# Fitting a nanobody to a helical face of a PaRep2b domain protein

A glutamate on one helix of the target, a PaRep2b domain-containing protein from an unclassified Pyrobaculum, was the most distinctive residue of this site: the starting nanobody surrounded it with charged, polar and nonpolar side chains. All structures and binding effects described here were computed, and none was measured.

Target: MEEGRSRSALRLVGLERDGVKVLDVKTEEKDDKLYVTLRAEVDGAAGEYKITFYREGSGARRLMFYVKGEEAVARVVKLVEVLTGERPSVAERPDGLTRIGGAGRHIDALARYEELREAIERWSNR

Starting nanobody: DVQLQASGGGSVQAGGSLRLSCVASQNISNALFVGWYRQVPGSQRERVALILTSVILYAGSVEGRFTISRDNAKNSIYLQMNNLKPEDSAVYYCRAQFKNDYWGQGTQVTVSS

Predicted complex (target, then binder):
Amino acid sequence: MEEGRSRSALRLVGLERDGVKVLDVKTEEKDDKLYVTLRAEVDGAAGEYKITFYREGSGARRLMFYVKGEEAVARVVKLVEVLTGERPSVAERPDGLTRIGGAGRHIDALARYEELREAIERWSNR
Amino acid sequence: DVQLQASGGGSVQAGGSLRLSCVASQNISNALFVGWYRQVPGSQRERVALILTSVILYAGSVEGRFTISRDNAKNSIYLQMNNLKPEDSAVYYCRAQFKNDYWGQGTQVTVSS
């Protein structure tokens, strides 16, 4: 199971890796979106991380975070890389917020966690 | 406690190049982010470049001309500055964010036309 591939937990809650500890997860489906709220420590700082899953007009699956400030951006980037093994996109906005984004490969990586799999599959099949 | 020592500044003609170095007193592989900022007297310090794990961000005014990098084995952060312009003249500061925020002492870059 572990040999020959990245060491990542199949369970999200209780994961502790590379300075990321996931403490809790909540999901909520509303309209055509999925909202995931993670409570986690990233490099020793506890925080709440809200992920919005949505579809573009093309139907492409996307996820995003909106955060403000360099420290928050860095913590979200690290969280995404640890949980998915994939680099997120980072786009700074004129209003001072930063949009951190992911695509299907990030979403598929998150769907491997037991706590997220059903919610992501339901959302994906709509 | 982390000490950052910046060096590599100097005077250069427009179009020239400089390479800034910043040596940390301890391991920087665990920094949340590292970067370079610059400041002209009387202005606010502005971000030039950041490394956020594998994501790199540049100020629009330097993108394509400057390259940030780091060497964790040497506890060092670098800024390669090519095609320098007079408006790049400033004191350049390196930064490393852990639980606390650490700044280098600065190194002066002066670009003459």
């Amino acid at each position: 199971m572990e040999e020959g591939r990245s060491r990542s937990a199949l369970r999200l809650v209780g994961l502790e890796r590379d300075g990321v500890k996931v403490l809790d997860v909540k999901t909520e489906e509303k309209d055509d979106k999925l909202y995931v709220t993670l409570r986690a420590e990233v490099d020793g700082a506890a925080g709440e991380y809200k992920i919005t899953f949505y579809r573009e007009g093309s139907g492409a699956r996307r996820l995003m975070f909106y955060v403000k400030g360099e420290e928050a951006v860095a913590r979200v980037v690290k969280l995404v890389e640890v949980l998915t093994g994939e680099r997120p996109s980072v786009a700074e906005r004129p209003d001072g917020l930063t949009r951190i984004g992911g695509a299907g490969r990030h979403i598929d990586a998150l769907a491997r966690y037991e706590e997220l799999r059903e919610a992501i599959e339901r959302w994906s099949n709509r | 406690d982390v000490q950052l020592q910046a060096s590599g500044g100097g005077s250069v003609q427009a179009g020239g190049s400089l390479r800034l170095s910043c040596v940390a007193s301890q391991n920087i592989s665990n920094a949340l982010f590292v970067g370079w900022y610059r400041q002209v007297p009387g202005s606010q310090r502005e971000r030039v470049a950041l490394i956020l794990t594998s994501v790199i961000l540049y100020a629009g005014s330097v993108e394509g001309r400057f390259t940030i990098s780091r060497d964790n084995a040497k506890n060092s952060i670098y800024l390669q500055m090519n095609n320098l312009k007079p408006e790049d003249s400033a004191v350049y500061y390196c930064r490393a964010q852990f639980k606390n925020d650490y700044w280098g002492q600065g190194t002066q870059v002066t670009v003459s036309s």

Numbering runs sequentially along each chain, with no antibody scheme, and mutated positions always belong to the binder.

That glutamate, the target's E70, formed salt bridges with the binder's R47 and R95, hydrogen-bonded to Y37, and lay against F33 and L50. The binder's CDR1 loop covered the target's E71, A74 and R75, while CDR2 reached V77, E81, R87 and V90. Each candidate was built on the current lead, initially this starting design, and compared with it.

## 1. Positions 32, 50, 54 and 57

The mutations were L to F at position 32, L to I at 50, S to G at 54 and L to V at 57. L32 had rested on the target's E71, A74 and R75, L50 on E70 and L57 on V90, while S54 hydrogen-bonded to E81. In the prediction, this variant seemed to bind far less strongly than the current lead. No reliable pose emerged, so the individual effects stayed unknown.

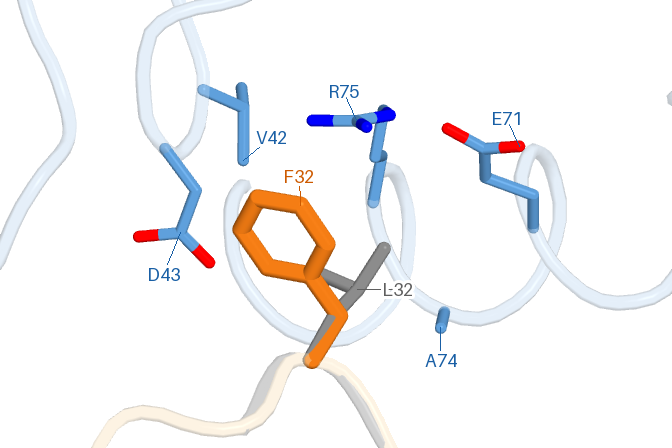
L to F at position 32 near the target's E71, A74 and R75, on the earlier pose, with the old side chain gray, the new one orange and target residues blue. Throughout, dashed lines are the polar contacts of just the one model drawn; a bond that most other predictions lack is treated as absent in the text.

## 2. Positions 32, 33, 52 and 54

This candidate carried L to Y at positions 32 and 52, F to R at 33 and S to Y at 54. All the old residues but S54, the partner of the target's E81, had touched A74. The set was predicted to be highly unfavorable for binding. The binder found no convincing placement, perhaps because such large side chains crowded the helix.

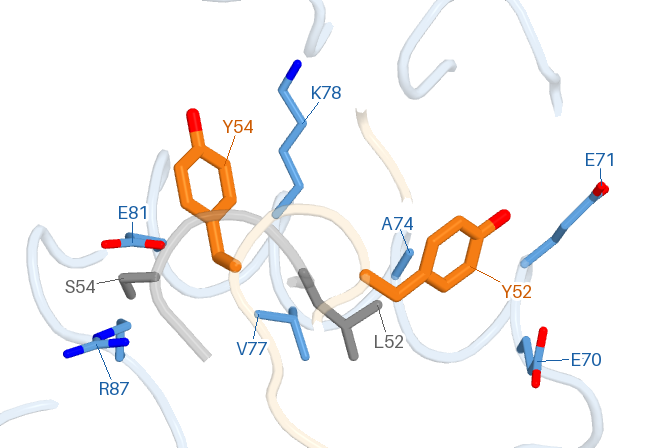
L to Y at position 52 and S to Y at 54, near the target's A74, V77 and E81.

## 3. Positions 32, 33, 54 and 55

Here the mutations were L to Q at position 32, F to N at 33, S to Y at 54 and V to Q at 55. L32 and F33 had covered the target's A74, S54 had bonded to E81, and V55 had nestled against V77, R87 and V90. With these, the modelled binder might well bind less avidly. It moved elsewhere, with Y54 against the target's R117 and E121 and Q55 bonding to E118 and E121. Polar amides probably suited the original nonpolar patches poorly.

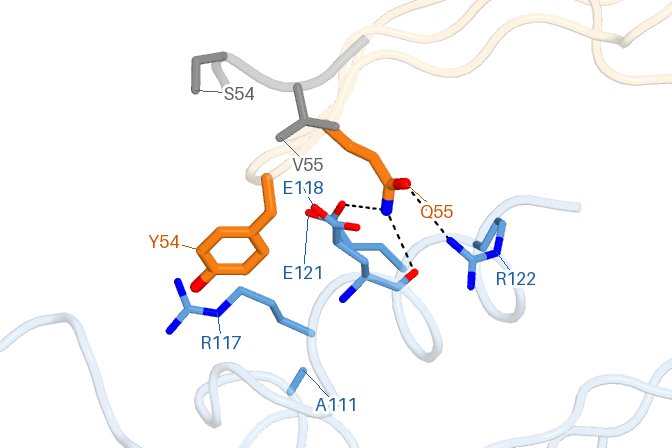
V to Q at position 55 and S to Y at 54 near the target's R117, E118 and E121, with the old binder laid onto the new pose.

## 4. Positions 50, 53, 54 and 95

The candidate combined L to N at position 50, T to N at 53, S to Y at 54 and R to F at 95. L50 and R95 had met the target's E70, S54 had bonded to E81, and T53 had grazed V77, K78 and E81. Swapping these in was expected to leave a much weaker binder. Its pose was uncertain; losing a positive charge beside E70 was one plausible cause.

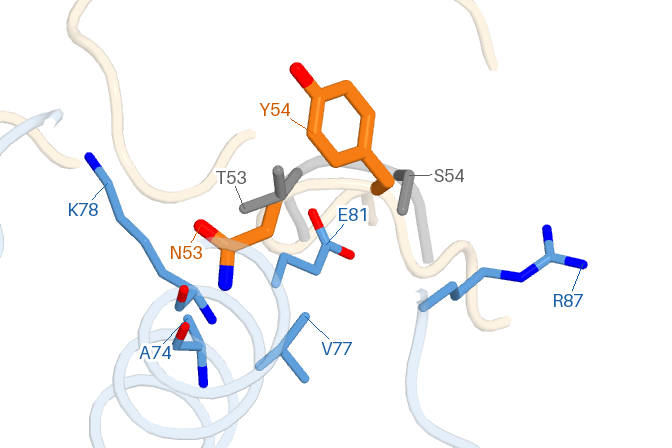
T to N at position 53 and S to Y at 54 near the target's V77, K78 and E81, on the earlier pose.

## 5. Positions 32, 53, 55 and 57

The mutations were L to I at position 32, T to D at 53, V to F at 55 and L to T at 57. L32 and T53 had faced the target's helix, and V55 and L57 had shared V90. This variant seemed, by computation, to bind less strongly than the current lead. The binder shifted: I32 took over the target's V77, R87 and V90, D53 and F55 met E92, and T57 had no lasting partner.

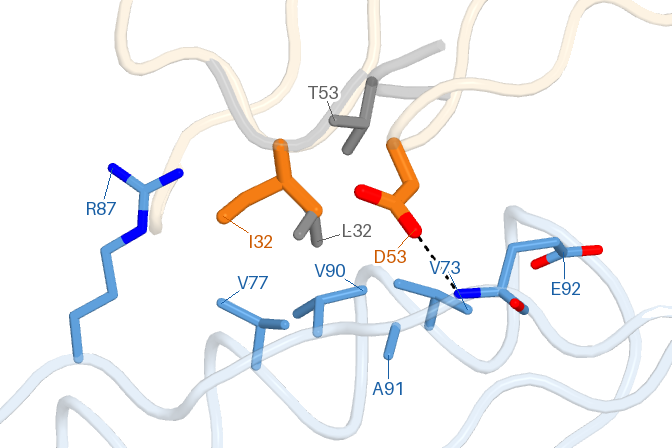
L to I at position 32 and T to D at 53 near the target's V77, V90 and E92, with the old binder laid onto the new pose.

## 6. Position 32

L to Y at position 32 replaced the leucine lying on the target's E71, A74 and R75. It was predicted to be strongly unfavorable for binding. This mutation alone left no dependable pose, suggesting that the spot fitted leucine's shape and could not accommodate a rigid ring.

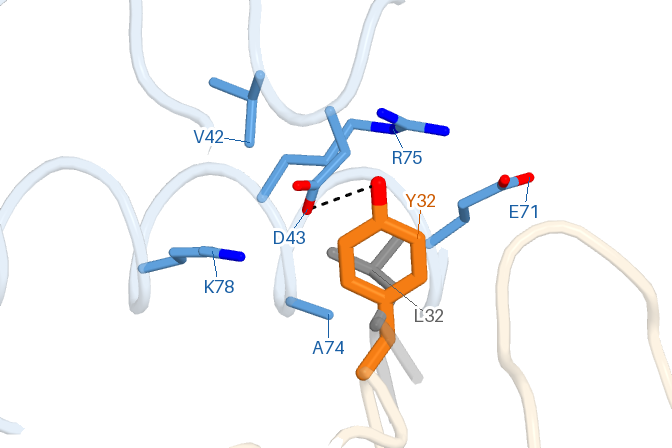
L to Y at position 32, near the target's E71, A74 and R75.

## 7. Positions 50 and 57

L to V at position 50 and L to P at 57 altered the leucines touching the target's E70 and V90, respectively. With both, the modelled binder might well bind far less avidly. It could not be placed with confidence. Proline, which lacks a backbone NH, may have distorted CDR2, but its effect was not isolated.

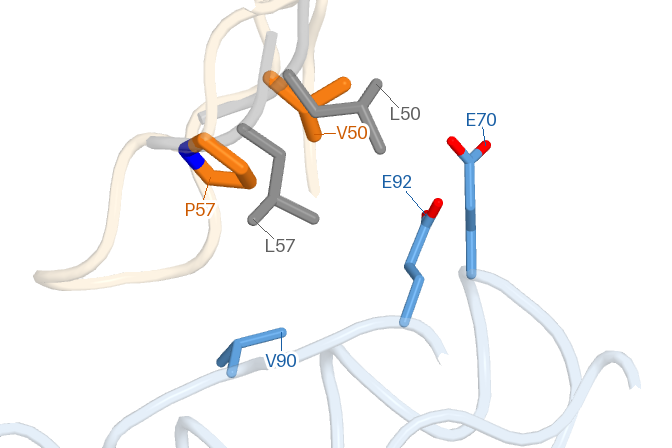
L to V at position 50 and L to P at 57, near the target's E70, V90 and E92.

## 8. Positions 33 and 50

F to H at position 33 accompanied L to I at 50. Both old residues had pressed on the target's E70, and F33 also on A74. Swapping in the pair was predicted to leave a weaker binder. The pose changed, and neither new residue kept a stable contact. The smaller, more polar histidine may have covered the helix less well.

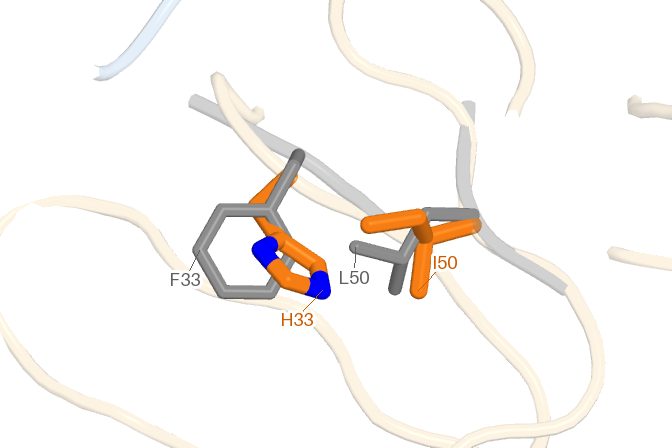
F to H at position 33 and L to I at 50, with the old binder laid onto the new pose and no target residue close enough to draw.

## 9. Position 54

S to T at position 54 added a methyl group to the residue hydrogen-bonding with the target's E81. The variant seemed, in the model, to bind about as strongly as the current lead. T54 kept the bond and also leaned against E81, apparently for little gain. The starting design remained the lead.

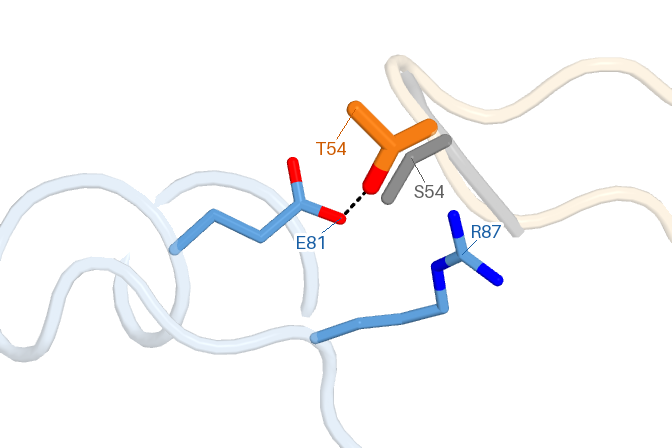
S to T at position 54, near the target's E81 and R87.

## 10. Position 52

L to M at position 52 changed a residue that had touched only the target's A74. It was predicted to be favorable for binding. M52 spread across E70, V73 and A74, and the binder's S54 gained a backbone hydrogen bond to E81. The flexible, unbranched methionine probably followed the helix surface more closely. This candidate became the current lead.

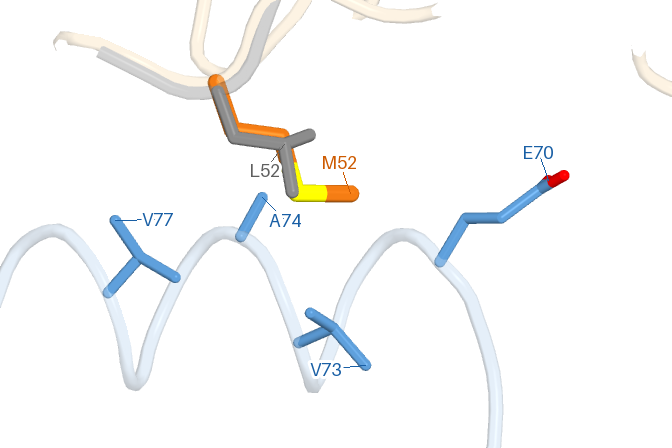
L to M at position 52, near the target's E70, V73 and A74.

## 11. Positions 32 and 54

The mutations were L to M at position 32, which lay on the target's A74 and R75, and S to G at 54, which bonded to E81 through side chain and backbone. With them, the modelled binder might well bind much less avidly. No trustworthy pose remained. Losing either leucine's shape or serine's hydroxyl could have been responsible.

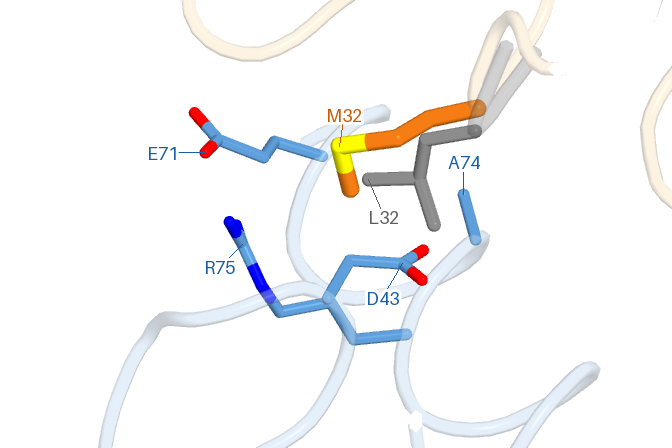
L to M at position 32, near the target's E71, A74 and R75.

## 12. Positions 30 and 53

N to G at position 30 came with T to M at 53. N30 had no consistent partner, while T53 now touched the target's K78 and hydrogen-bonded to E81. Swapping these in was expected to leave a stronger binder. G30 only brushed the target's D43, and M53 lay across V77, K78 and E81. Nonpolar contact, including the carbon stems of the charged residues, plausibly outweighed the lost bond, although glycine might also have helped. Both mutations entered the current lead.

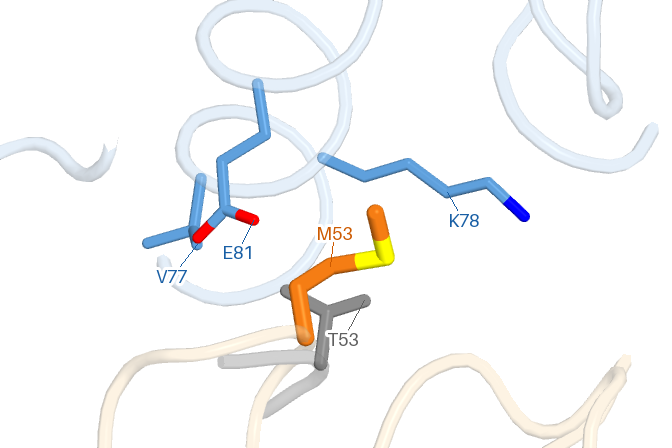
T to M at position 53, near the target's V77, K78 and E81.

## 13. Positions 50, 54, 97 and 99

This candidate combined L to A at position 50, S to T at 54, and, in CDR3, Q to F at 97 and K to G at 99. L50 had touched the target's E70, S54 had bonded to E81 and R87, Q97 had skimmed E71, and K99 had no regular partner. The variant seemed, in the prediction, to bind more strongly than the current lead.

T54 kept serine's bonds, added a side-chain bond to the target's R87 and rested on E81. F97 settled against E71 and G99 grazed R75, while A50 and M52 lost contact with E70. Threonine alone had been neutral in an earlier lead, so the credit could not be assigned. All four mutations were carried forward.

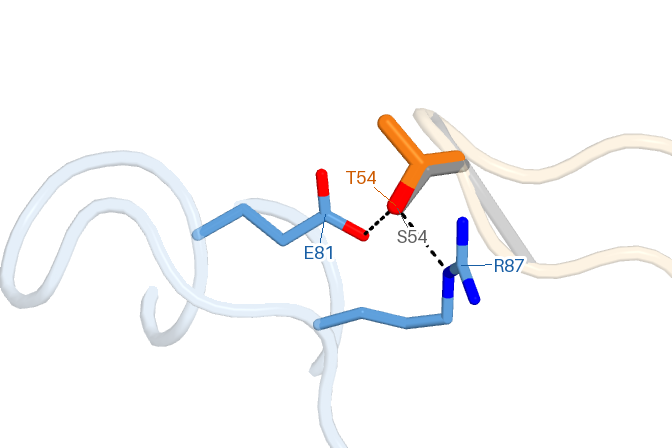
S to T at position 54, beside the target's E81 and R87.

## 14. Positions 30, 32, 33 and 57

The mutations were G to Y at position 30, L to F at 32, F to Y at 33 and L to S at 57. G30 had brushed the target's D43, L32 had lain on A74, R75 and K78, F33 on E70 and A74, and L57 on V90. The combination was computed to be very unfavorable for binding. It gave no credible pose, consistent with a crowded CDR1 or with the loss of nonpolar cover on V90.

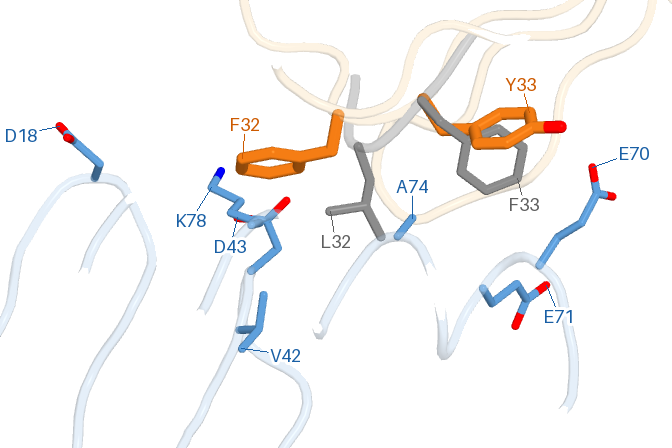
L to F at position 32 and F to Y at 33 near the target's E70, A74 and K78, on the earlier pose.

## 15. Positions 33, 54, 95 and 97

Here F to G at position 33 joined T to S at 54, R to A at 95 and F to V at 97. F33 and R95 had held the target's E70, T54 had bonded to E81 and R87, and F97 had covered E71. With these, the modelled binder might well bind far less avidly. Its placement was unresolved. Serine had served in earlier leads, so the missing rings and charge were likelier causes.

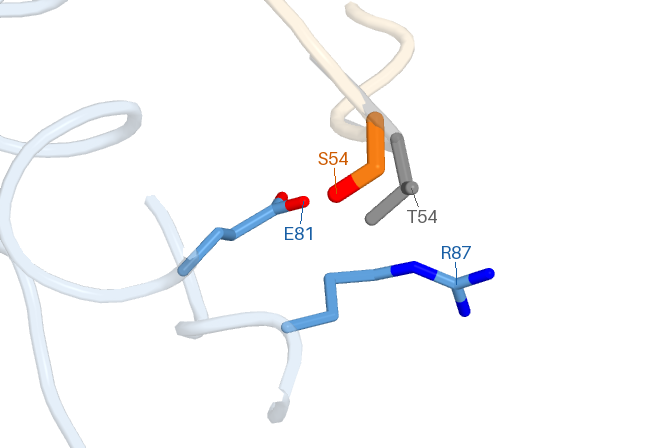
T to S at position 54 near the target's E81 and R87, on the earlier pose.

## 16. Positions 95 and 97

R to Y at position 95 and F to L at 97 replaced the salt-bridge partner of the target's E70 and the ring on E71. Swapping them in was predicted to leave a weaker binder. L97 still lay on E71, whereas Y95 made no lasting contact, which pointed to the lost salt bridge as the probable cost.

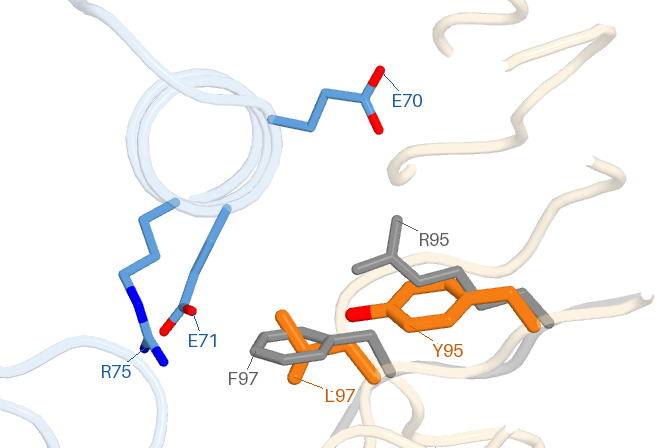
F to L at position 97 and R to Y at 95, near the target's E70, E71 and R75.

## 17. Positions 54 and 97

T to E at position 54 changed the partner of the target's E81 and R87, and F to Q at 97 changed that of E71. The variant seemed, by computation, to bind much less strongly than the current lead. The binder relocated, with E54 meeting the target's K50, F65 and Y66 and Q97 grazing K68. Since earlier leads had carried Q97, repulsion between E54 and the target's E81 was the likelier explanation.

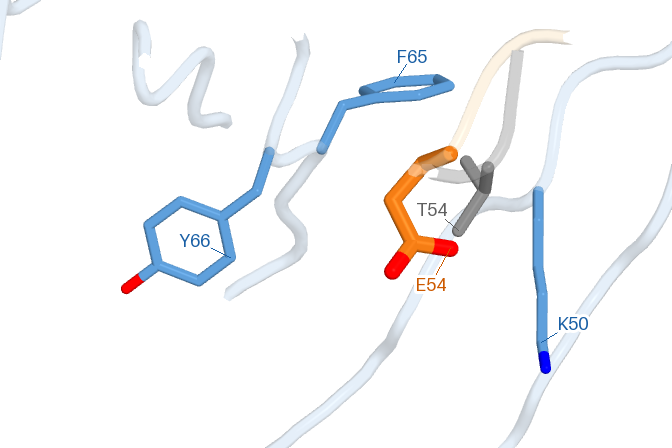
T to E at position 54 near the target's K50, F65 and Y66, with the old binder laid onto the new pose.

## 18. Position 32

L to K at position 32 replaced the leucine on the target's A74, R75 and K78. It was predicted to be highly unfavorable for binding. No clear pose emerged. Lysine lacked leucine's branched, nonpolar shape, and its charge probably clashed with the target's R75 and K78.

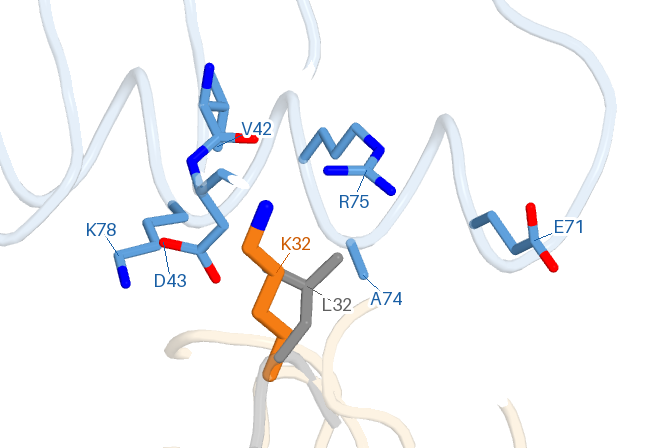
L to K at position 32 near the target's A74, R75 and K78, on the earlier pose.

## What the target wanted

Candidate 13 was the best design overall, with a confidently modelled interface and far stronger predicted binding than the start. It carried the new residues G30, A50, M52, M53, T54, F97 and G99.

Final nanobody: DVQLQASGGGSVQAGGSLRLSCVASQNISGALFVGWYRQVPGSQRERVAAIMMTVILYAGSVEGRFTISRDNAKNSIYLQMNNLKPEDSAVYYCRAFFGNDYWGQGTQVTVSS

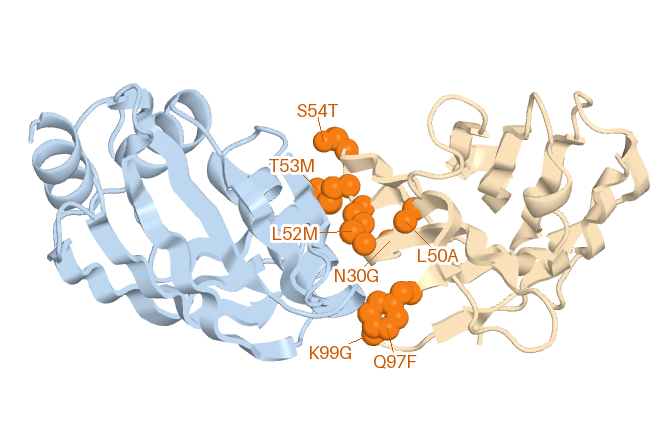
The final complex, with the target pale blue, the binder pale orange and side chains that differ from the start as orange spheres.

The predictions favored positive and polar partners for the target's E70: the binder's R95, Y37 and R47, which also paired with E92. Y37 and R47 were never varied, so their role rested on contacts alone.

Along the helix, they favored well-fitted nonpolar side chains: L32 and F33 over the target's A74, M52 on V73 and A74, M53 across V77, K78 and E81, and F97 on E71. The binder's V55 and L57 covered the target's V90. Position 54 suited a small hydroxyl residue, serine or threonine, bonding to E81 and R87, while position 50 could do without a contact.

The predictions argued most directly against tyrosine or lysine at position 32. Candidates that replaced F33, V55, L57 or R95, or put glycine, tyrosine or glutamate at 54, were also consistently predicted to bind more weakly, though those mutations always came with others.